The target is Protein DJ-1 homolog C (DJ1C) from Arabidopsis thaliana.

Target sequence: KKVLVPIGYGTEEIEAVVLVDVLRRAGADVTVASVEQKLEVEGSSGTRLLADVLISKCADQVYDLVALPGGMPGAVRLRDCEILEKIMKRQAEDKRLYGAISMAPAITLLPWGLLTRKRTTGHPAFFGKLPTFWAVKTNIQISGELTTSRGPGTSFQFALSLAEQLF

Starting antibody Fv, numbered sequentially along each chain: VH: EVQLVQSGAEVKKPGASVKVSCKASGYTFTDYYIHWVRQAPGQGLEWIGGINPDSGYTTYRRKFQGRVTMTADTSTSTVYMELSSLRSEDTAVYYCAREGYEGMDVWGQGTLVTVSS VL: DVQVTQSPSSLSASVGDRVTITCRSSQSLVYSEGNTYLSWYLHKPGKAPQLLIYEVSNRFSGVPDRFSGSGSGTDFTLTISSLQPEDFATYYCMQSTYFPYTFGQGTKVEIK

Backbone model:
């Protein structure tokens, strides 16, 4: 099972590292991809993270899961990455799994149009930006191929839910 | 087993109100939206409105705005639809249906509401 | 509001016939360059409606493969490839891209 976890400047470290660690322990082939110009990026709390590859190397790959960490400005960096946008739209179009935690649902997925009629949760500070009728306050929300979660405190639940869906 | 079970048939006079219940079981109540759809004799299906049981947010078809109220009671996993100022053209079978990702996949058995003088 | 119009309003057919029902919306049902929320329901007298097809062409769980959906934008079709005795019913399309959700007026399929 192949998994993509993109990161960028200001990615939330807990959310990213928990995703990678839990999924690798579950037996997934996890690729950490930088959306920046170099492999080393600084997370939202100042931790330096080293990606496996640049996102440009992922453009033509097929993933069983793409999981987005949050963080500010991390979620914005992911949103503004055209290569990642194309990967995610293809993921959704092919009904393959994708996930987003914390700020990523509202900041990253919503502008890409990937929350249409999806029951969605997200970071409390950004909950009001989610579609009102479809927004929910659960810690984990599965809506078809999309899984969303609230923040660093739900990172393990989020990653475990994704691992269960993969295997 | 996933089920929606509705309250029994009602006979009402013009001007009265009716409150129909829809009790959900077999799934997590707040994970699915509930809609109400009616069918008058000889007519097609008509969407009335819907409720998000998690937030309590509602949306109603304009022709029912001001006459319909939908509420959810999470402690009993029950949605209610109240329709006021009843008229003879409100005579219909009223259905509740849950909506998930794939659409309205589970429906209640229907509740006949008859409005006659 | 988005109007959806079905054609025909009724038809008579025999077991084994190929049946085609069309649904046309007053505007595109494609939401944000993404999914198209057009679904088909089957309704028999005295029973609740049953979901057949969601998002234009996806069969709901348990629906026989003789049912298929197609179309895009504003024009949609439900096809029953070989009509069976249990298929005599009224069929509705419904758009759920925009509130208010709207049903077509229905197509009654009767035994010839």
């Amino acid at each position: 099972k192949k998994v993509l976890v993109p990161i960028g400047y200001g990615t939330e470290e807990i959310e990213a590292v928990v995703l990678v660690d839990v999924l690798r322990r579950a037996g997934a082939d996890v690729t950490v991809a930088s959306v920046e110009q170099k492999l080393e990026v600084e997370g939202s709390s100042g931790t330096r993270l080293l990606a496996d590859v640049l996102i440009s190397k992922c453009a033509d790959q097929v993933y069983d899961l793409v999981a987005l960490p949050g963080g500010m400005p991390g979620a914005v960096r992911l949103r503004d990455c055209e290569i990642l946008e194309k990967i995610m739209k293809r993921q959704a179009e092919d009904k393959r799994l994708y996930g987003a935690i914390s700020m990523a649902p509202a900041i990253t997925l919503l502008p890409w149009g990937l929350l249409t009629r999806k029951r969605t949760t997200g970071h409390p500070a950004f909950f009001g930006k989610l579609p009102t009728f479809w927004a929910v306050k659960t810690n984990i929300q599965i809506s078809g191929e999309l899984t969303t979660s609230r923040g660093p405190g739900t990172s393990f639940q989020f990653a475990l839910s994704l691992a269960e869906q993969l295997f | 087993e996933v089920q929606l079970v509705q309250s029994g048939a009602e006979v009402k006079k013009p001007g009265a109100s009716v409150k129909v219940s829809c009790k959900a079981s077999g799934y997590t109540f707040t994970d699915y939206y509930i809609h109400w759809v009616r069918q008058a004799p000889g007519q097609g299906l008509e969407w009335i409105g819907g409720i998000n049981p998690d937030s309590g947010y509602t949306t109603y078809r304009r022709k029912f705005q001001g006459r319909v109220t939908m509420t959810a009671d999470t402690s009993t996993s029950t949605v209610y639809m109240e329709l006021s100022s009843l008229r003879s053209e409100d005579t219909a079978v009223y259905y509740c249906a849950r909506e998930g990702y794939e659409g309205m996949d589970v429906w209640g058995q229907g509740t006949l509401v008859t409005v006659s003088s | 509001d988005v109007q959806v119009t079905q054609s025909p309003s009724s038809l008579s057919a025999s077991v084994g016939d190929r049946v085609t029902i069309t649904c046309r919306s007053s505007q595109s049902l494609v939401y944000s360059e993404g999914n198209t929320y057009l679904s088909w329901y089957l309704h028999k007298p005295g029973k609740a409606p049953q979901l057949l097809i969601y998002e234009v062409s996806n069969r709901f769980s348990g629906v026989p493969d003789r049912f298929s959906g197609s179309g895009s934008g504003t024009d949609f079709t439900l096809t029953i490839s070989s009509l069976q005795p249990e298929d005599f019913a009224t069929y509705y399309c419904m758009q759920s891209t925009y509130f208010p959700y709207t049903f077509g007026q229905g197509t009654k399929v009767e035994i010839k």

All structures and outcomes here come from comparing computed predictions, and none is measured.

The first variant combines heavy-chain D31→G/I51→E/T59→Y with light-chain Y37→P. The starting design has no reliable pose, so the old residues have no assignable contacts. The variant is predicted to rank alongside it, and just as poorly. It also finds no definite placement, and the start remains the working design.

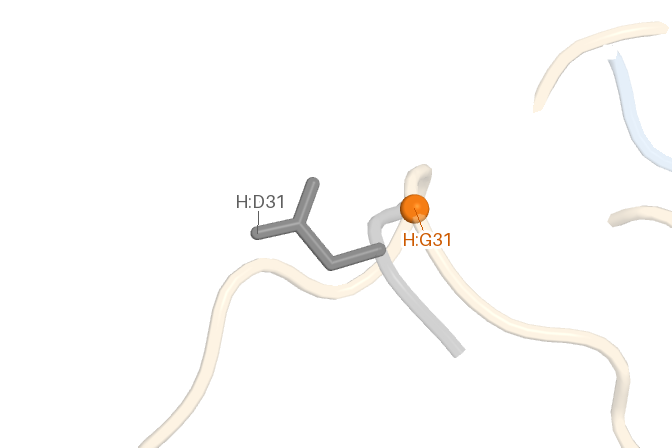
Heavy-chain D31→G is shown with the old binder laid onto the new pose and no target residue near enough to draw; close-ups show old side chains in gray, new ones in orange and target residues in blue. Only one of the repeated predictions is pictured each time, with dashes for its possible hydrogen bonds; the discussion ignores those that don't recur across predictions.

From the same unplaced start come heavy-chain T59→V/E99→D/G100→Y and light-chain S96→Y/Y98→Q. If these substitutions are made, binding is expected to be far better, and this becomes the working design. In heavy-chain CDR3, D99 forms a salt bridge with target R117, while Y100 lies against target R119 and hydrogen-bonds with R117, R119 and S143. Light-chain Y96 also engages target R117, heavy-chain V59 meets target F133, and light-chain Q98 has no consistent partner. Surrounding arginines with a carboxylate and aromatic rings plausibly anchors the pose, though no single substitution can take the credit.

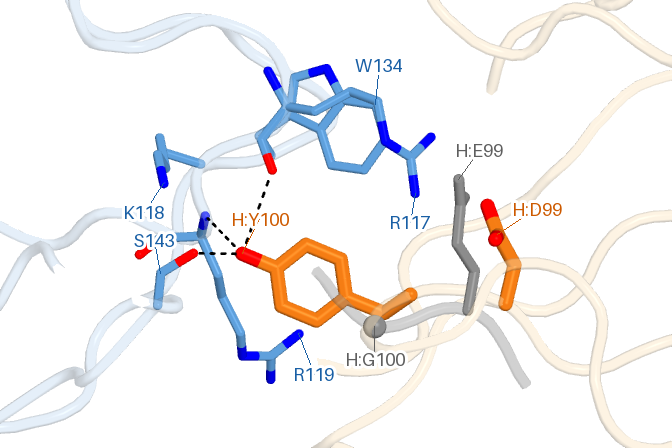
Heavy-chain E99→D/G100→Y is shown with target R117, R119, W134 and S143.

Heavy-chain Y57→N removes a CDR2 ring that rests on target T132. The predicted outcome is a large loss against the working design, so tyrosine stays. The pose becomes uncertain again, suggesting that the interface at this stage depends on that ring.

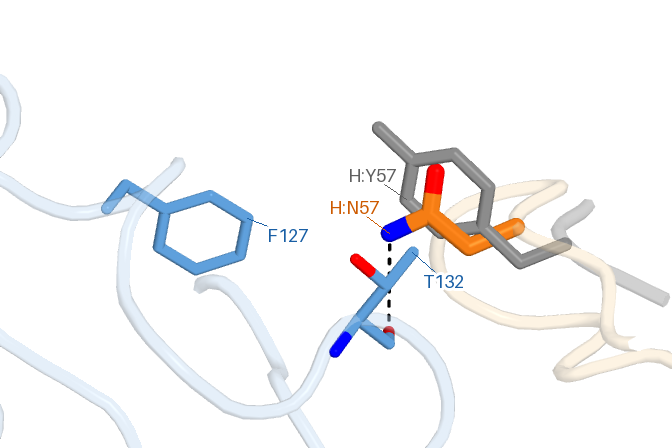
Heavy-chain Y57→N is shown beside target F127 and T132.

Heavy-chain D54→Q lengthens and neutralizes a CDR2 side chain touching target V136. Modelled binding is essentially unchanged, and the substitution is dropped. Glutamine still touches V136. Heavy-chain D31 gains a salt bridge to target R119 while light-chain E55 loses one to target K95, so the shifts may cancel.

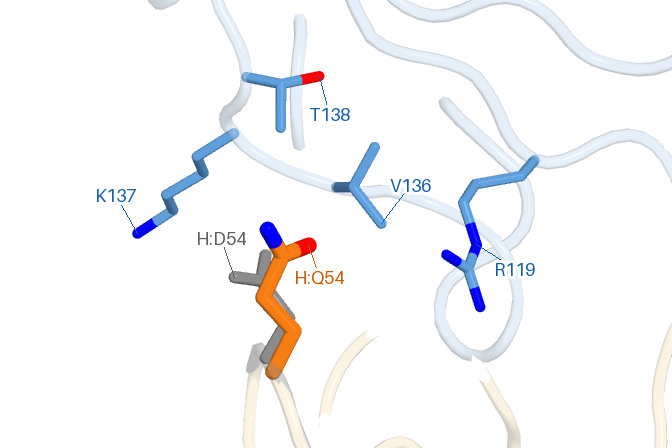
Heavy-chain D54→Q is shown with target R119, V136 and K137.

Next, heavy-chain S55→T accompanies light-chain E33→T. The serine has no stable contact, and the CDR1 glutamate only grazes target A92, E93, L114, T116 and K118. The pair is predicted to rank above the working design and is kept. Heavy-chain T55 now meets target F127, and light-chain T33 fits against target L114 and K118. Threonine's methyl group may suit both spots, and removing a negative charge near target E93 could also help.

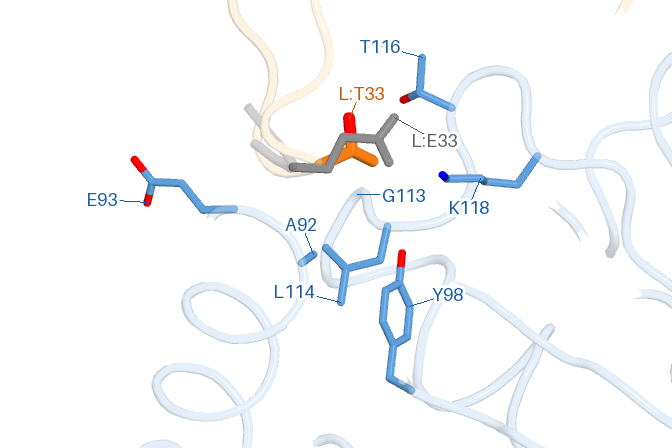
Light-chain E33→T is shown among target A92, E93, L114 and K118.

Light-chain Y31→D/N35→D/T97→I changes loosely engaged positions: Y31 has no regular partner, N35 brushes target K95, K118 and E145, and T97 brushes target T116 and R117. Binding is expected to be better, and all three carry forward. Light-chain D35 forms salt bridges with target K95 and K118, light-chain D31 settles on target T116, and light-chain I97 remains peripheral. Matching the lysines with negative charge is a reasonable explanation, although it is not tested alone.

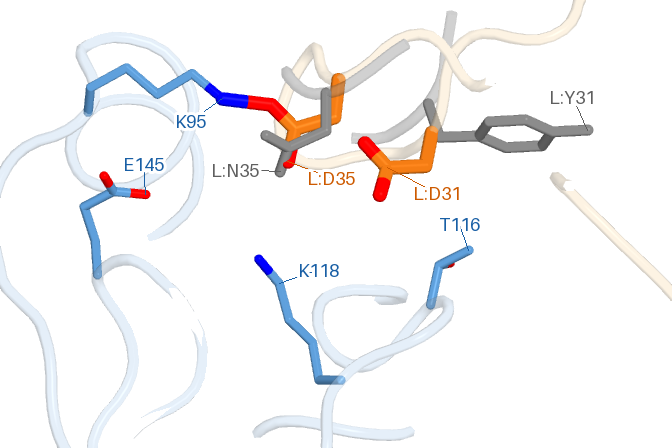
Light-chain Y31→D/N35→D is shown with target K95, T116, K118 and E145.

Heavy-chain Y101→D replaces a CDR3 tyrosine that only skims target R117. The computed result is a wash, so tyrosine stays. Aspartate merely skims target S143 and G144 and forms no salt bridge, so probably neither residue contributes much in this setting.

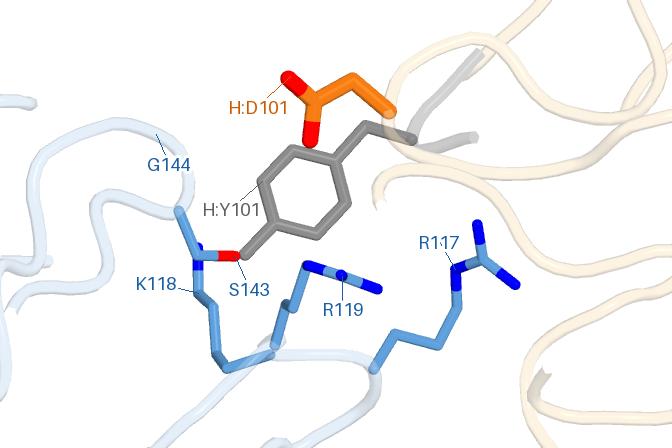
Heavy-chain Y101→D is shown near target R117, K118, S143 and G144.

Heavy-chain Y57→N/M104→F/V106→Y revisits Y57, now resting on target T132 and F133, and changes two CDR3 residues without lasting target contacts. Predicted binding improves, and this becomes the working design. Heavy-chain N57 sits against target T132 and hydrogen-bonds to its backbone, while heavy-chain Y101 gains a bond to the backbone of target G144. The new aromatics stay off the target and may support the loop from within. Since Y57→N alone was very damaging earlier, its effect seems to depend on these companions or on the substitutions adopted in between.

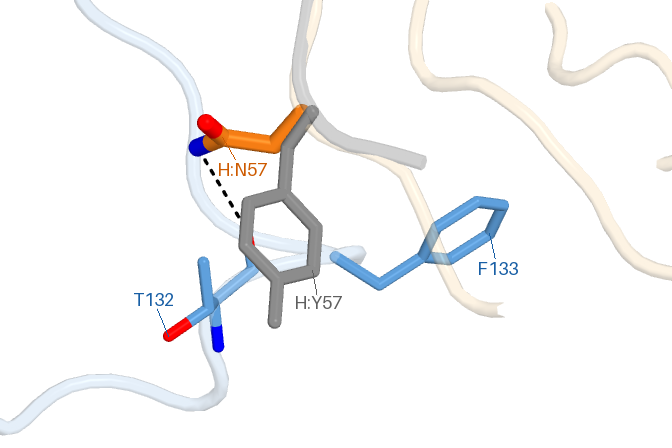
Heavy-chain Y57→N is shown against target T132 and F133.

Light-chain T33→H/Y37→H alters CDR1 where T33 touches target A92 and L114 and Y37 covers target T116 and R117. The variant is predicted to rank below the working design and is set aside. Light-chain H33 hydrogen-bonds to target K95, Y98 and L114, and light-chain H37 to target R117. However, heavy-chain D99 loses its salt bridge to R117, and heavy-chain Y100 its backbone bond there. The added bonds apparently do not repay the disruption around that arginine.

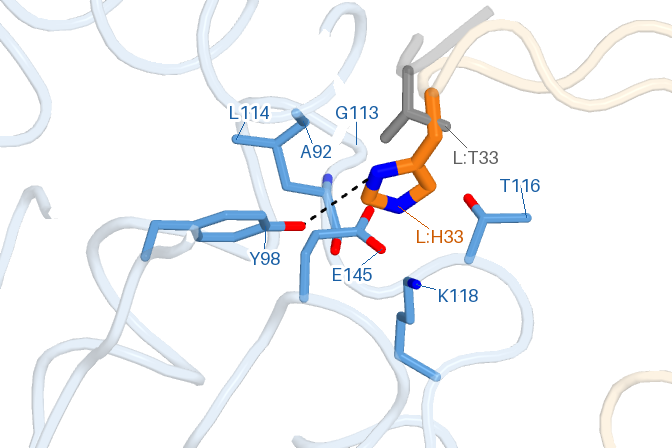
Light-chain T33→H is shown with target A92, Y98, L114 and K118.

In heavy-chain V59→I/Y101→T, the old valine contacts target F133, and the tyrosine now hydrogen-bonds to target S143 and G144. Binding is expected to be poorer, so neither is adopted. Isoleucine keeps the F133 contact, but threonine hardly reaches target R117. The lost tyrosine bonds may contribute, though the two effects cannot be separated here.

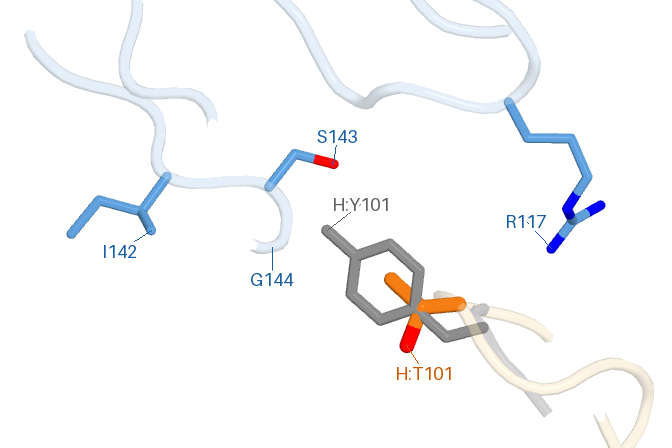
Heavy-chain Y101→T is shown near target R117, I142, S143 and G144.

Heavy-chain Y101→T is then paired with light-chain F99→W, whose CDR3 phenylalanine lies against target F133 and W134. The modelled outcome is a wash, and the working design stands. Tryptophan keeps the same aromatic partners. Threonine makes no dependable contact, but neighboring heavy-chain Y100 gains hydrogen bonds to target I142 and S143, which may compensate.

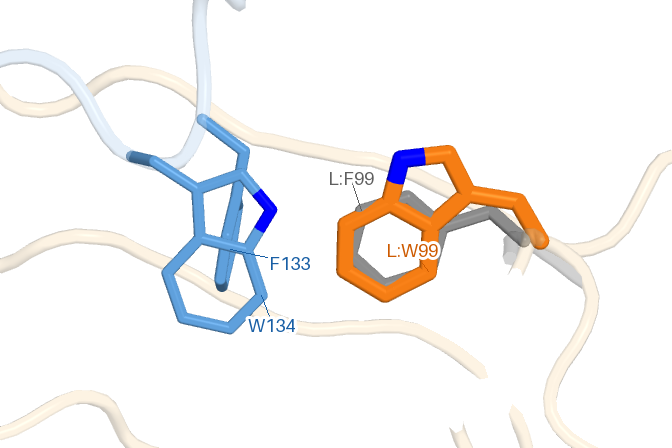
Light-chain F99→W is shown with target F133 and W134.

Heavy-chain I51→F and light-chain D31→W enlarge residues that respectively graze target F133 and rest on target T116. Predicted binding is sharply reduced, and both are discarded. Phenylalanine still hardly meets F133, while tryptophan hydrogen-bonds to target G113 and T116. Although other bonds appear, heavy-chain Y100 loses its backbone bond to target R117 and its packing against R119, and heavy-chain Y33 loses its bond to R119. The extra bulk may shift the central contacts.

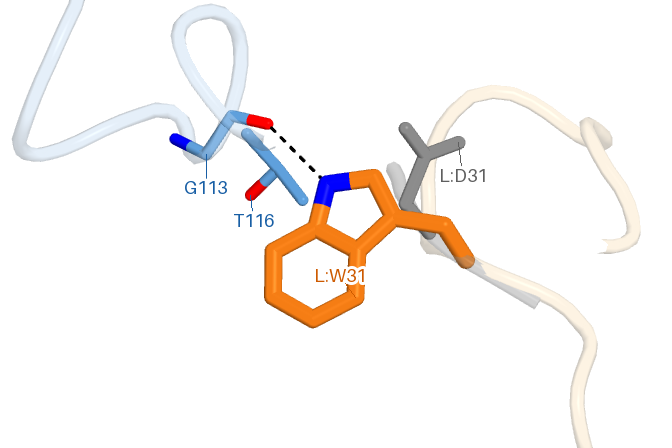
Light-chain D31→W is shown beside target G113 and T116.

Heavy-chain Y101→D returns, this time replacing a tyrosine bonded to target S143 and G144. The variant is predicted to rank below the working design and is not kept. Aspartate only brushes target R117, and heavy-chain Y33 and D54 lose hydrogen bonds to the target. This once-neutral substitution may cost more now because it removes an engaged residue and also unsettles other loops.

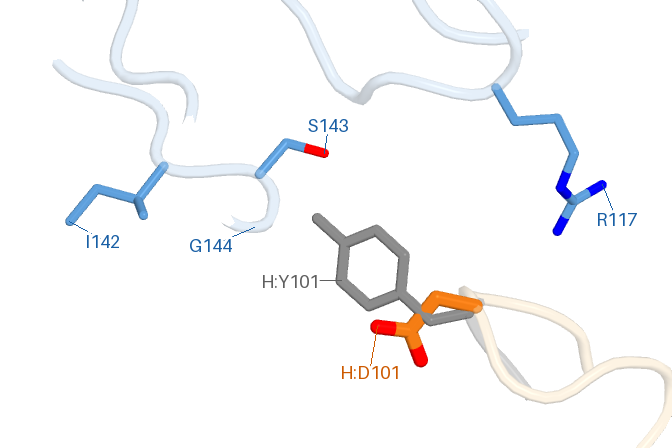
Heavy-chain Y101→D is shown with target R117, I142, S143 and G144.

Heavy-chain Y101→T removes the same tyrosine alongside light-chain S32→N, where serine touches target G113 and bonds to the backbone of target W112. Binding is expected to be slightly better, and both carry forward. Asparagine preserves those contacts and also reaches target K89, while threonine has no persistent partner. The longer reach may explain the small gain, and the tyrosine appears dispensable in some combinations.

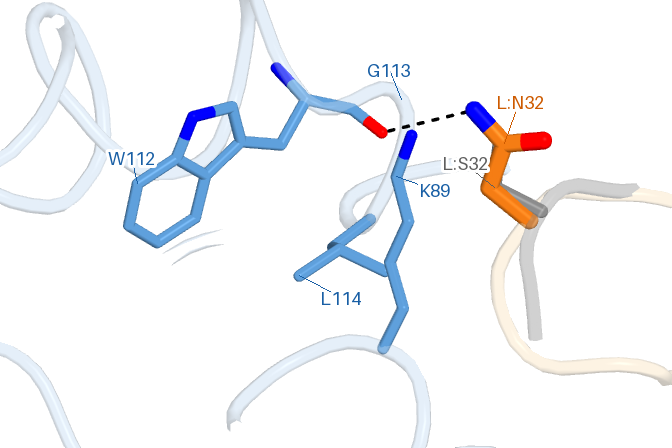
Light-chain S32→N is shown with target K89, W112 and G113.

Heavy-chain V59→I and light-chain F99→W enlarge residues that both touch target F133, the latter also touching W134. The computed outcome is a wash, leaving the working design as it is. Both retain their partners, suggesting that this hydrophobic patch is already adequately covered.

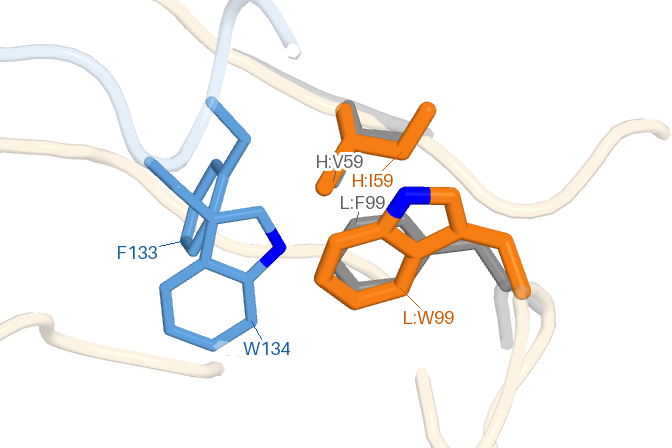
Heavy-chain V59→I and light-chain F99→W are shown around target F133 and W134.

Heavy-chain T30→D changes a CDR1 residue whose backbone bonds to target R119, while light-chain N32→S reverts the residue beside target K89, W112 and G113. Predicted binding is about unchanged, and the pair is dropped. Heavy-chain D30 keeps the backbone bond and neighboring D31 gains a salt bridge to R119, but serine retains only the G113 contact. A gain on one chain may offset a loss on the other.

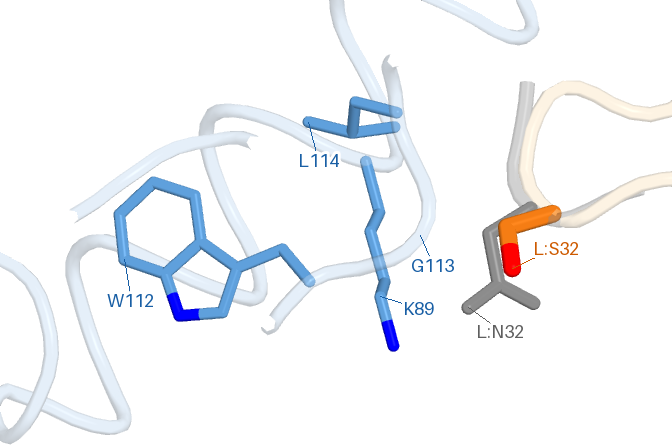
Light-chain N32→S is shown with target K89, W112 and G113.

Heavy-chain T30→D/T101→P combines that same change near target R119 with replacement of the unengaged CDR3 threonine. The variant is predicted to rank above the working design and is adopted. The backbone bond to target R117 passes from heavy-chain Y100 to P101, and Y100 bonds to target S143. Heavy-chain D30 keeps its backbone bond, and D31 again forms a salt bridge with target R119. Proline may hold the loop in a useful shape, though neither substitution is tested alone.

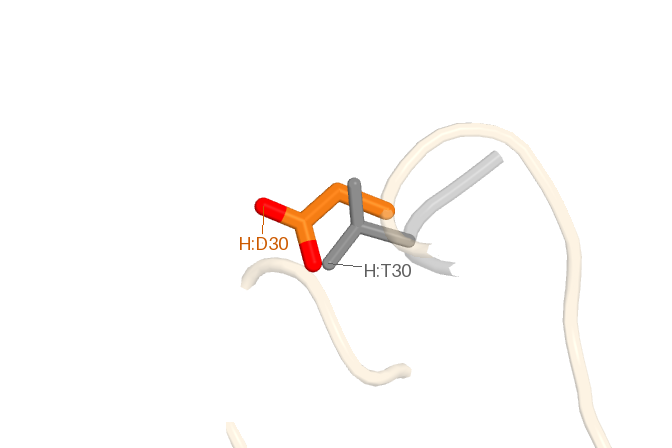
Heavy-chain T30→D is shown with no target residue close enough to draw.

That variant is the best overall, with a confidently modelled interface and far better predicted binding than the start: VH: EVQLVQSGAEVKKPGASVKVSCKASGYTFDDYYIHWVRQAPGQGLEWIGGINPDTGNTVYRRKFQGRVTMTADTSTSTVYMELSSLRSEDTAVYYCARDYPEGFDYWGQGTLVTVSS VL: DVQVTQSPSSLSASVGDRVTITCRSSQSLVDNTGDTYLSWYLHKPGKAPQLLIYEVSNRFSGVPDRFSGSGSGTDFTLTISSLQPEDFATYYCMQYIQFPYTFGQGTKVEIK

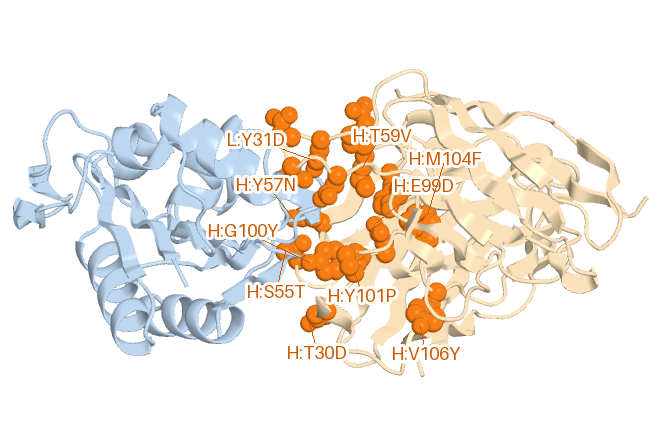
The final complex is shown with the target in pale blue, the binder in pale orange and side chains that differ from the start as orange spheres.

Against DJ1C, the predictions favor acidic and aromatic side chains around the target's arginines. Target R117 takes a salt bridge from heavy-chain D99 and contacts from light-chain Y37, Y96 and Y101, with heavy-chain P101 adding a backbone bond. Target R119 is met by heavy-chain D31, Y33 and Y100 and the backbone of D30.

Target F133 and W134 favor hydrophobic cover, supplied by heavy-chain Y33 and V59 and light-chain F99, and enlarging the last two brings no predicted benefit. Polar heavy-chain N52, D54 and N57 follow the target stretch from T132 to K137. In light-chain CDR1, the favored pattern is compact polar residues at 31 to 33 and an aspartate at 35 facing target K95.

The predictions argue against bulky aromatics together at heavy-chain 51 and light-chain 31, paired histidines at light-chain 33 and 37, and aspartate at heavy-chain 101. Extra hydrogen bonds appear to be a poor trade when they disturb the arginine contacts, and substitutions at heavy-chain 57 and 101 need to be judged in the design that will carry them.